Editing a minibinder against a Bacillus SH3 domain-containing protein

The target is an SH3 domain-containing protein from Bacillus, possibly just one domain of it.

Target sequence: MTISLGRVYIQGDNINVRKGPSKNYDVVRQVKKSDTFLVSQKQDGWIELEGNSEWVYDDSSYLQFLENTELDIATINGMGINVRKGPSRNYDVVKQLNKTDEIIKYDVYRVFNGWLNIGENQWIYYNPLYIIYV

Starting binder: MLTEEEREFFAGKVKELAEMDFKEKDKTLRSFSTEQKESFAIFLKQEEIQSTDKKSADLYEFLRIRLRQIIAEDEKNNQ

This is the structural model for those sequences.
Amino acid sequence: MTISLGRVYIQGDNINVRKGPSKNYDVVRQVKKSDTFLVSQKQDGWIELEGNSEWVYDDSSYLQFLENTELDIATINGMGINVRKGPSRNYDVVKQLNKTDEIIKYDVYRVFNGWLNIGENQWIYYNPLYIIYV
Amino acid sequence: MLTEEEREFFAGKVKELAEMDFKEKDKTLRSFSTEQKESFAIFLKQEEIQSTDKKSADLYEFLRIRLRQIIAEDEKNNQ
């Protein structure tokens, strides 16, 4: 079982993202309503987005932060499973996964359109015949 | 397995939840019985993986994660 620091759901527009966890750090970009992120660190009321040295102030007036989330697990139970760069068959295959004598498991970070995100730019199509997704 | 009656019930609840702020969402999620929470979590996970638009996917994800946290709180409180 993998626990992340959490997920943040941006609910306002023009929300400053800074290089560090205070107003003294430069703004590097803005995020907007409907953006979502995994949270990699917390410090002094600031949360870091996806380990990128990108910080937003945790303020419920323009975001929702769900702390300490569990990640689901995908277990590989089939052969020739394409891993693609994105959540459709239009994205390039970057590798294939095969069931082995050793049990192969991945944390699932997001799901979309029948696809499971198992890493940066790595998506597998969910088929219960050869993926156990818990 | 979820029955069709259960799926219709939970689909209606998602429509209601979509229009609520966080406090109201939280109160609504906590109001389910233990069995309903477990069934709703299954429903939410199924709907999330099948979602084809970002708004729906985000809502299902948020609700599923929050509901799991509430279930975990309930289990801890029953020790």

Every structure and every verdict on binding here comes from computation, and none from experiment.

1. We begin with Phe62→Leu + Gln69→Asn, both in the binder's fourth helix, and the pair is predicted to be very harmful. Phe62 rests against the target's Tyr9 and Leu66, whereas the smaller leucine reaches only Tyr9. The shorter Asn69 also loses glutamine's hydrogen bond to the backbone of target Glu67. Either loss could matter, and we keep the starting design as the current lead.

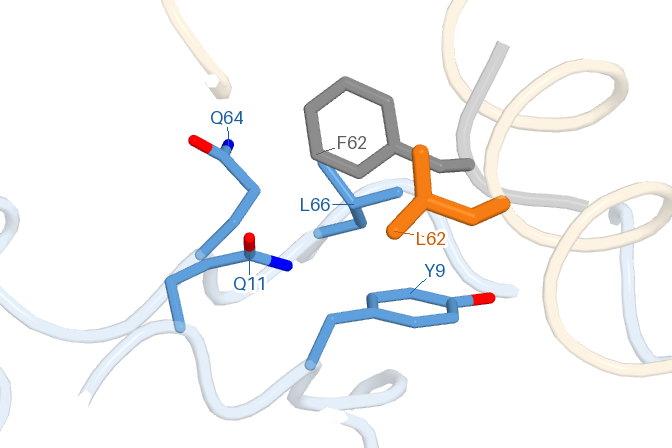
Phe62→Leu, with the old side chain in gray, the new one in orange, and target residues Tyr9, Gln11, Gln64 and Leu66 in blue. These views use one predicted model apiece and draw its polar contacts as dashes; the description keeps to bonds found in a majority of the models.

2. Glu61→Asp, in the same helix, is expected to reduce affinity. Glutamate forms salt bridges with the target's Arg7 and Arg110 and a hydrogen bond with its Tyr9. Aspartate has the same charge but holds on to Arg7 alone, probably because it is one carbon shorter.

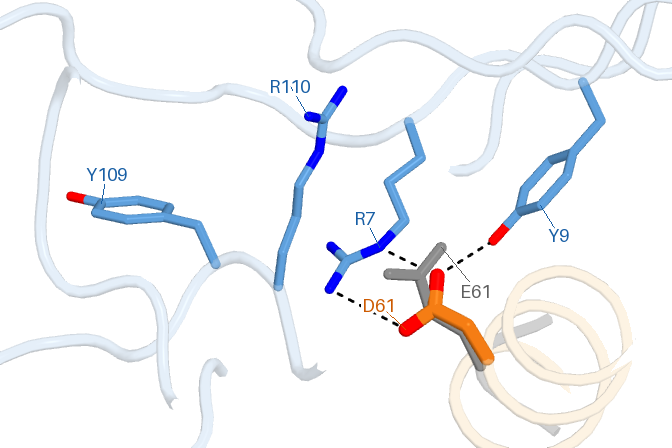
Glu61→Asp beside target Arg7, Tyr9 and Arg110.

3. Glu61→His + Arg68→His comes out ahead in the prediction and becomes the current lead. His61 gives up the salt bridges but hydrogen-bonds to the target's Arg7, Tyr9 and Asp72. Histidine can both donate and accept, which may suit a spot between opposite charges. Further along the helix, His68 trades arginine's salt bridge with Asp72 for contact with target Leu71. We cannot divide the credit between the edits.

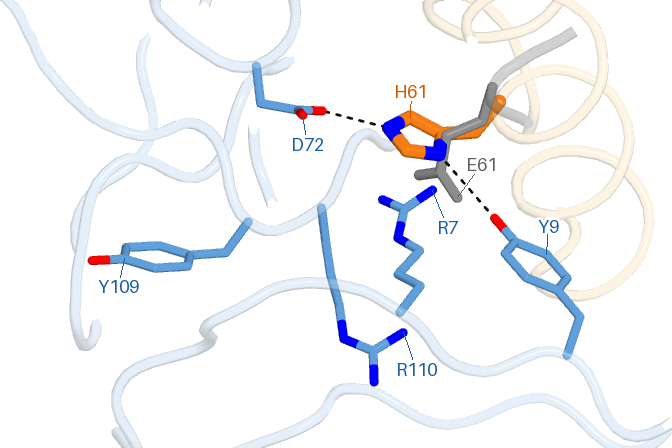
Glu61→His among target Arg7, Tyr9, Asp72 and Arg110.

4. Moving to the third helix, Lys45→Trp is predicted to be severely damaging. Lysine hydrogen-bonds to the target's Tyr126 and the backbone of its Tyr133, and lies against Tyr133 and Val134. Tryptophan merely leans on Tyr126, so its bulk seems a poor substitute for a flexible chain with a polar tip.

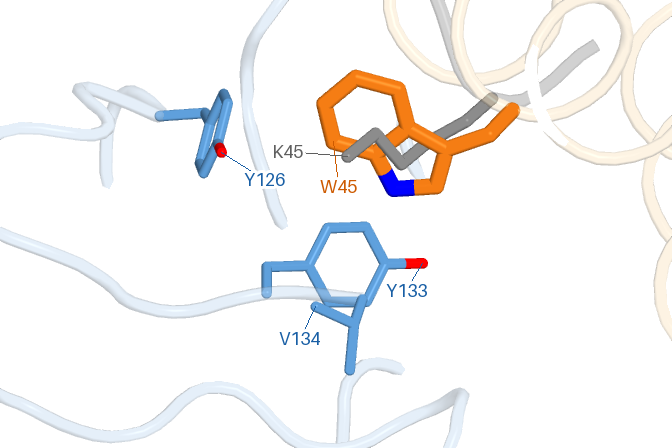
Lys45→Trp near target Tyr126, Tyr133 and Val134.

5. Ser51→Ala + Arg64→Trp falls far behind in the prediction, with no reliable placement on the target. Ser51, in the loop before the fourth helix, bonds to target Asn113 backbone to backbone, as alanine could in principle. Arg64 hydrogen-bonds to the target's Tyr133 and the backbones of its Leu71 and Val134, a network tryptophan could hardly reproduce. That makes Trp64 the likelier culprit, though it is not tested alone.

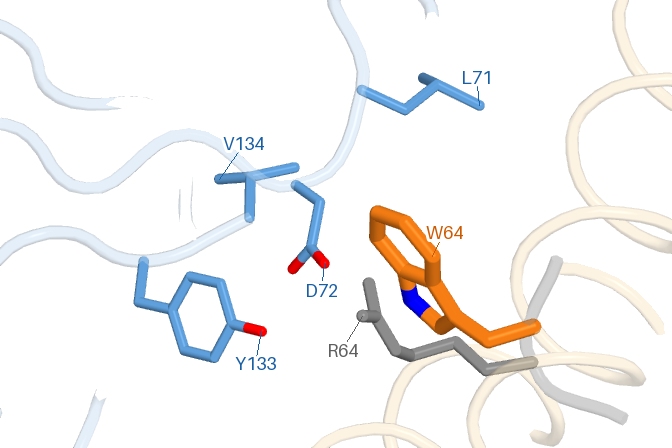
Arg64→Trp with target Leu71, Asp72, Tyr133 and Val134.

6. Lys54→Arg + Asp58→Arg, early in the fourth helix, is far inferior by the score. Both original residues hydrogen-bond to target Thr36, and both bonds disappear. Arg58 finds a salt bridge with the target's Asp35 and a bond to its Ser34 backbone, but Arg54 ends up against target Arg110. Repulsion between those like charges may outweigh the gains.

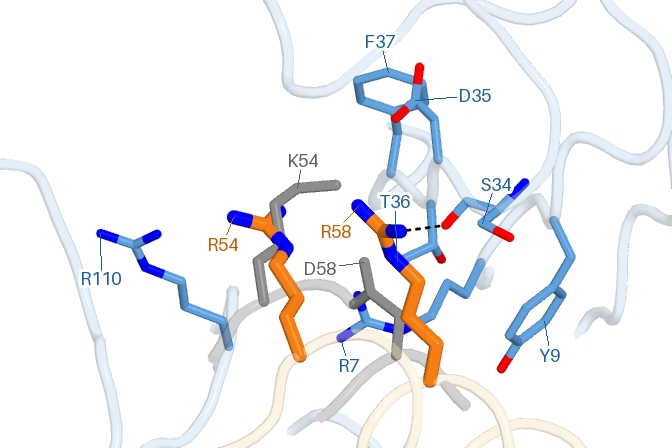
Lys54→Arg + Asp58→Arg near target Ser34, Asp35, Thr36 and Arg110.

7. His61→Phe + His68→Arg is expected to reduce affinity sharply. Arg68 recovers its salt bridge with target Asp72. Phe61 still touches the target's Arg7, but its nonpolar ring cannot make histidine's hydrogen bonds to Arg7, Tyr9 and Asp72. The suggestion is that position 61 needs polar atoms, although the second edit clouds the comparison.

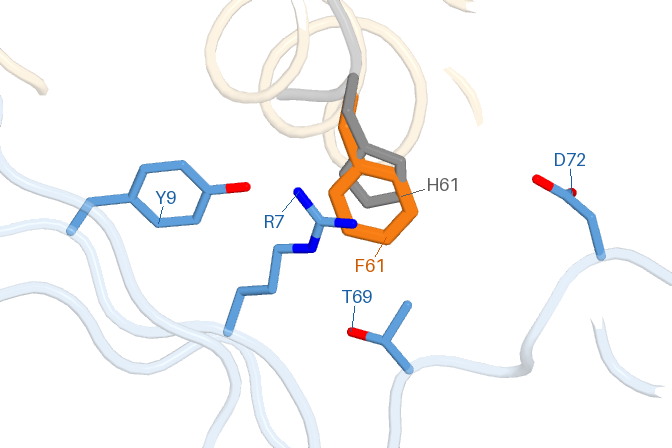
His61→Phe beside target Arg7, Tyr9 and Asp72.

8. The prediction for Ala57→Leu + Phe62→Tyr, both in the fourth helix, is that it is harmful. Leu57 only grazes target Val111, just as alanine does. Tyr62 keeps the target's Tyr9 and Leu66 but loses the contact with Gln64 that phenylalanine makes in the current lead. Neither larger side chain finds a new partner.

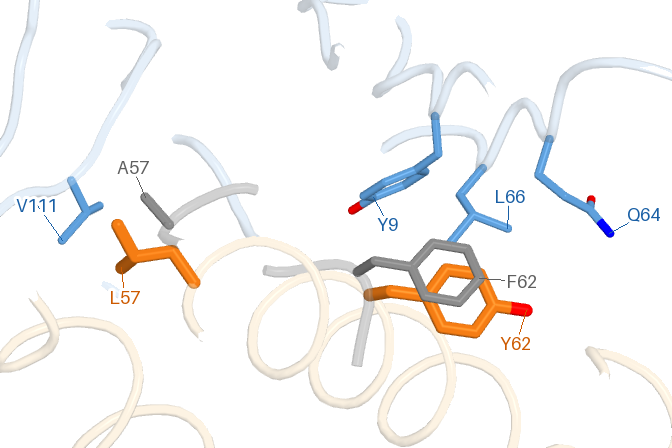
Ala57→Leu + Phe62→Tyr with target Tyr9, Gln64, Leu66 and Val111.

9. Ala57→Ile is predicted to be helpful, and we carry it forward. Isoleucine turns a glancing approach to target Val111 into real hydrophobic contact, and the binder's Lys54 picks up a hydrogen bond to the target's Ser34 backbone. Leucine, the same size, did not close this gap, so shape appears to count.

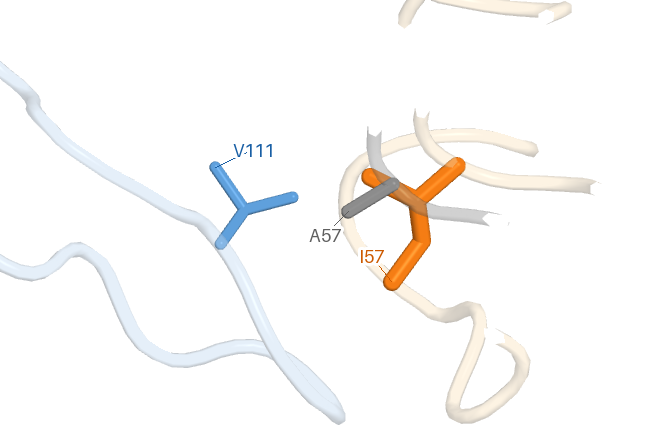
Ala57→Ile next to target Val111.

10. Phe62→Leu, this time alone, is inferior by the score. Leucine sits against the target's Tyr9 and Leu66, but the contact with Gln64 and a backbone hydrogen bond with Tyr9 are gone. The broad phenyl ring probably covers this patch better.

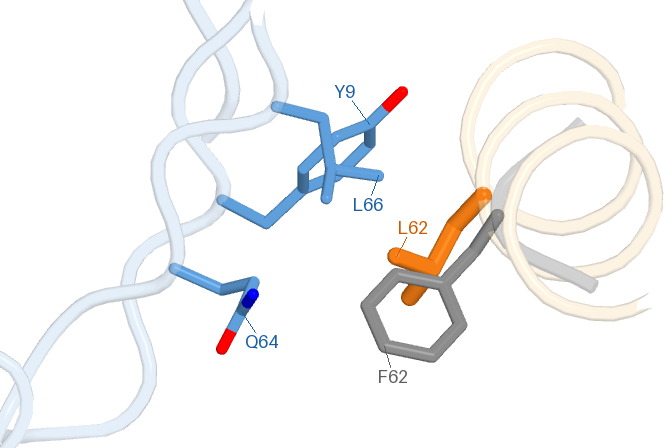
Phe62→Leu against target Tyr9, Gln64 and Leu66.

11. In the binder's loop, Thr52→Gly is predicted to be highly damaging. Threonine nestles against the target's Phe112 and Asn113, which glycine, having no side chain, scarcely reaches. Glycine may also loosen the loop, and the binder's Lys45 and Lys54 both lose hydrogen bonds to the target.

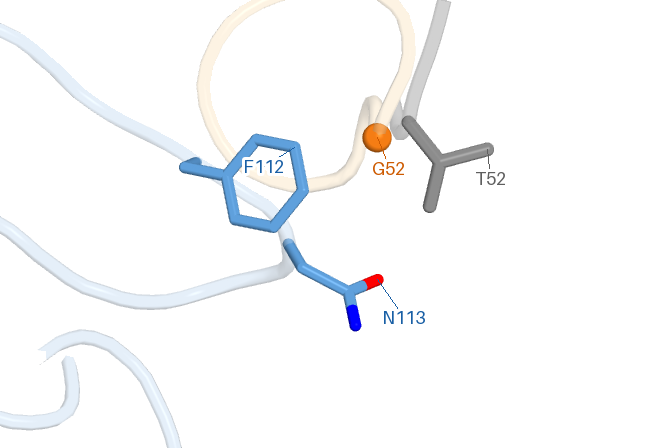
Thr52→Gly beside target Phe112 and Asn113.

12. Phe62→Ile comes out behind in the prediction. Like leucine, isoleucine keeps the target's Tyr9 and Leu66 while losing Gln64 and the backbone bond with Tyr9. Being hydrophobic is apparently not enough here.

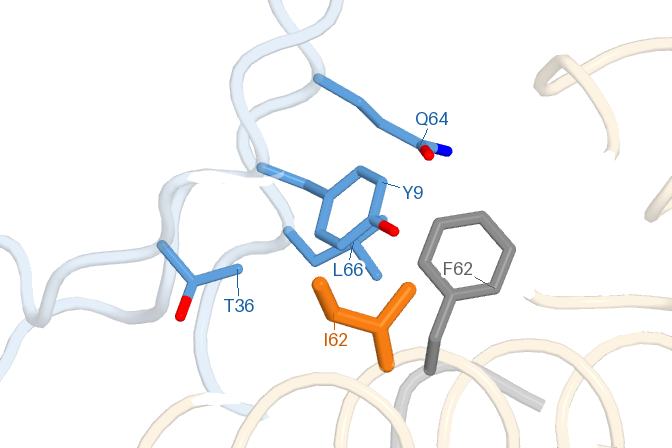
Phe62→Ile among target Tyr9, Thr36, Gln64 and Leu66.

13. Ile49→Glu, in the third helix, is expected to reduce affinity drastically, and the model cannot settle on a bound arrangement. Isoleucine fits against the target's Gly114, Tyr126 and Tyr133, with a backbone-to-backbone hydrogen bond to Gly114. Burying a carboxylate against those aromatic rings would likely be costly.

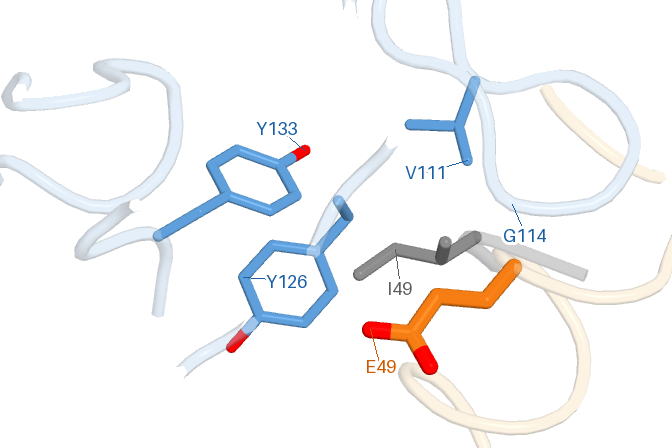
Ile49→Glu near target Val111, Gly114, Tyr126 and Tyr133.

14. Ile57→Ala + His61→Asp is far inferior by the score and yields no trustworthy complex. Alanine removes the bulk that meets target Val111. Aspartate replaces a histidine bonded to the target's Arg7 and Asp72, and could repel the latter. Both residues have trailed alternatives at their positions before, so both may contribute.

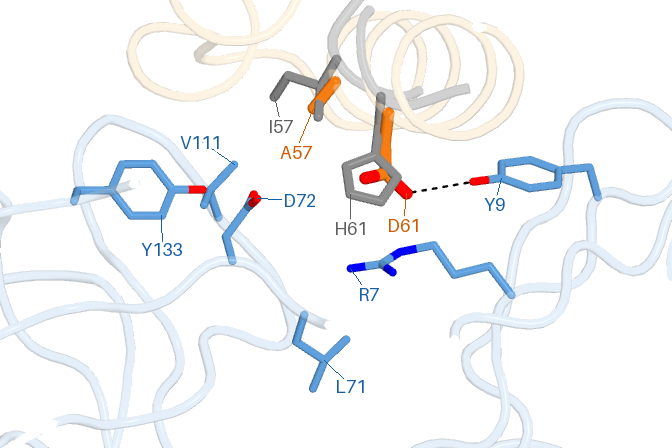
Ile57→Ala + His61→Asp with target Arg7, Asp72 and Val111.

15. Ile49→Asn + Lys54→Arg is predicted to be very harmful, again leaving the binder's placement uncertain. Asparagine puts a polar group where isoleucine meets the target's Tyr126 and Tyr133, and arginine replaces a lysine bonded to the target's Ser34 backbone. The result fits a need for a hydrophobe at 49, but Arg54 may share the blame.

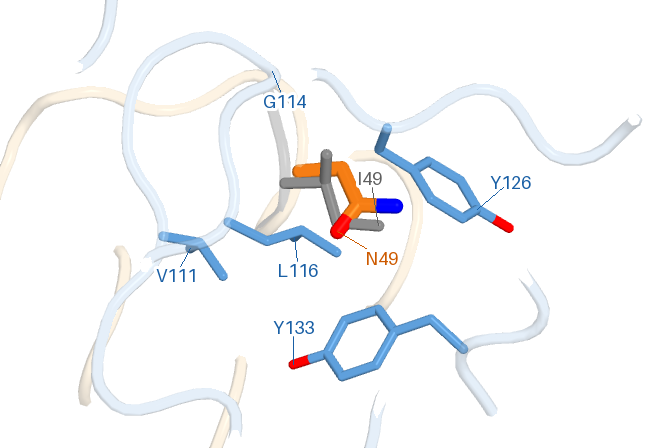
Ile49→Asn, overlaid on the earlier design's pose, with target Gly114, Leu116, Tyr126 and Tyr133.

16. Ile65→Lys, in the fourth helix, is expected to enhance affinity, and this mutant takes over as the current lead. Isoleucine touches the target's Leu66, Asn68 and Leu71. Lysine's hydrocarbon stem preserves contact with both leucines, while the residue adds a salt bridge with Asp72 and a hydrogen bond to the Glu67 backbone. These gains seem to outweigh a few hydrogen bonds lost elsewhere.

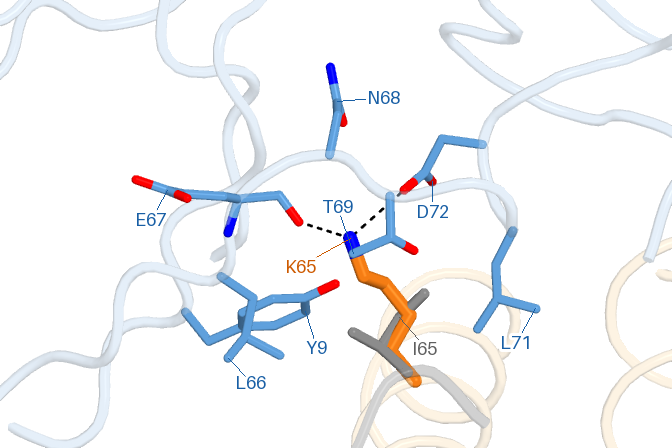
Ile65→Lys among target Leu66, Glu67, Asn68, Leu71 and Asp72.

17. Glu48→Val + Ile57→Leu lands far behind in the prediction, with no dependable binding geometry. In the current lead, Glu48 from the third helix and Ile57 from the fourth both press on target Val111. With no new contacts to inspect, this mutant alone cannot tell us which edit is responsible.

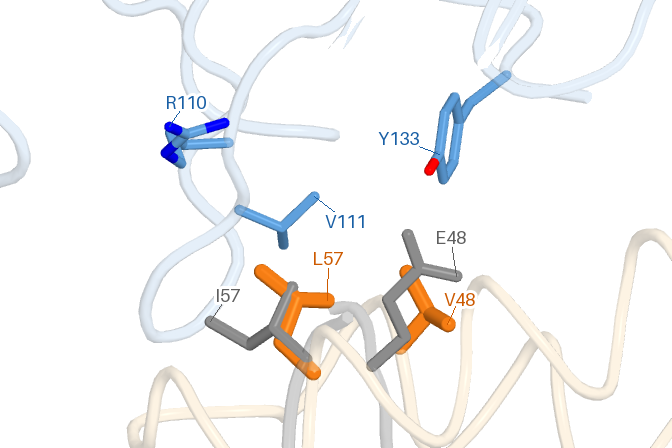
Glu48→Val + Ile57→Leu near target Arg110, Val111 and Tyr133.

18. Glu48→Val + Ile57→Phe is predicted to be advantageous, and both edits join the current lead. Val48 maintains the contact with target Val111. Phe57 meets Val111 too and extends to the target's Arg7 and Arg110, whose flat, charged groups can interact well with an aromatic ring. This mutant differs from the previous one only at 57, so phenylalanine clearly outperforms leucine there. Whether Val48 itself helps remains open.

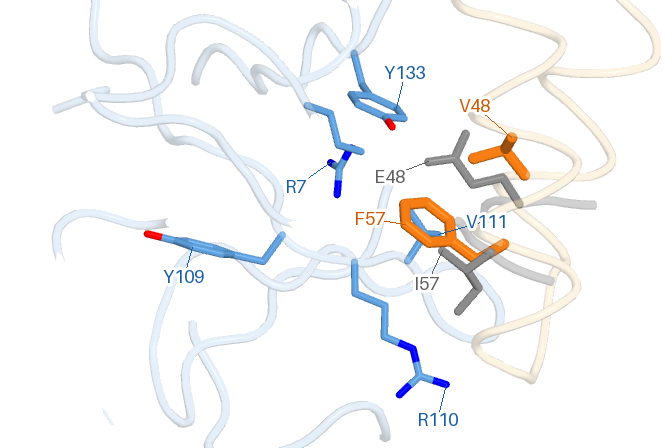
Glu48→Val + Ile57→Phe with target Arg7, Arg110 and Val111.

19. Lys54→Tyr + Arg64→Glu is expected to reduce affinity greatly. Tyr54 exchanges lysine's hydrogen bond to the target's Ser34 backbone for contact with Phe112. Glu64 loses arginine's bond to the backbone of target Val134 and finds no lasting partner, plausibly because a carboxylate cannot donate to backbone oxygens. Either edit could account for the drop, and neither is kept.

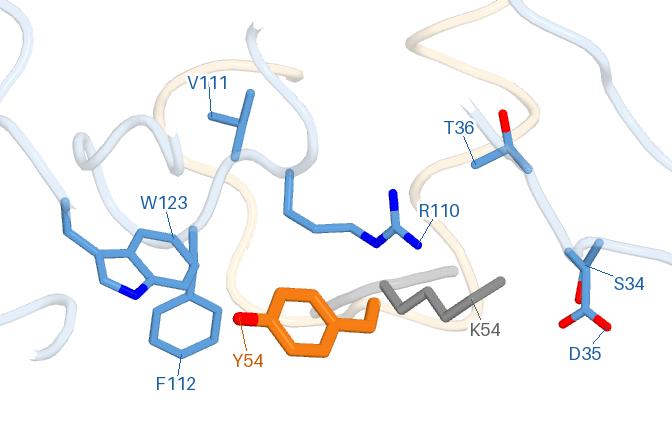
Lys54→Tyr near target Ser34, Thr36, Arg110 and Phe112.

The best design overall is mutant 18, which carries Glu48→Val + Ala57→Phe + Glu61→His + Ile65→Lys + Arg68→His. It is far superior to the start by the score, and its interface is predicted with confidence.

Final binder: MLTEEEREFFAGKVKELAEMDFKEKDKTLRSFSTEQKESFAIFLKQEVIQSTDKKSFDLYHFLRKRLHQIIAEDEKNNQ

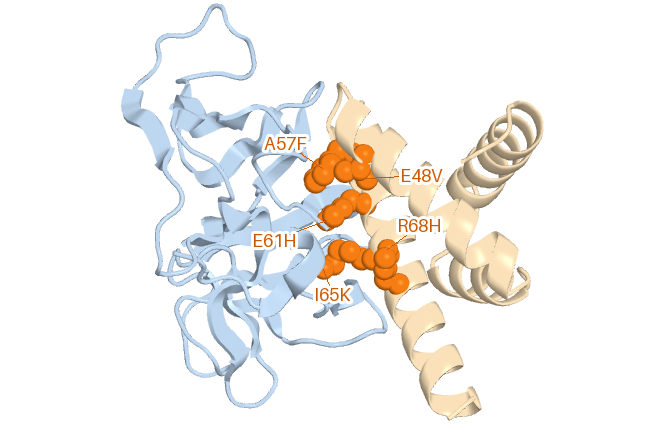
The final complex, with the target in pale blue, the binder in pale orange, and side chains that differ from the start as orange spheres.

So what does this target want? The predictions favor well-fitted nonpolar side chains at the binder's Ile49, against the target's Tyr126 and Tyr133, and at Phe62, across its Tyr9, Gln64 and Leu66. Binder position 57 does well with isoleucine against target Val111, and better with phenylalanine, tested alongside Val48. Thr52 supplies a side chain for the target's Phe112 and Asn113.

Around these, the predictions favor long hydrogen-bond donors: the binder's Lys45 and Arg64 at the end of the target chain, Lys54 near target Ser34, and Lys65 by target Asp72. Histidine suits binder position 61, between the target's Arg7 and Asp72, with His68 beside target Leu71. The evidence for Lys54, Arg64 and both histidines rests on paired edits.

They argue against polar residues at binder position 49, aliphatic replacements for Phe62, glycine at 52, tryptophan at 45 and aspartate at 61. More tentatively, avoid leucine at 57, phenylalanine at 61, and an arginine at 54 that crowds the target's Arg110.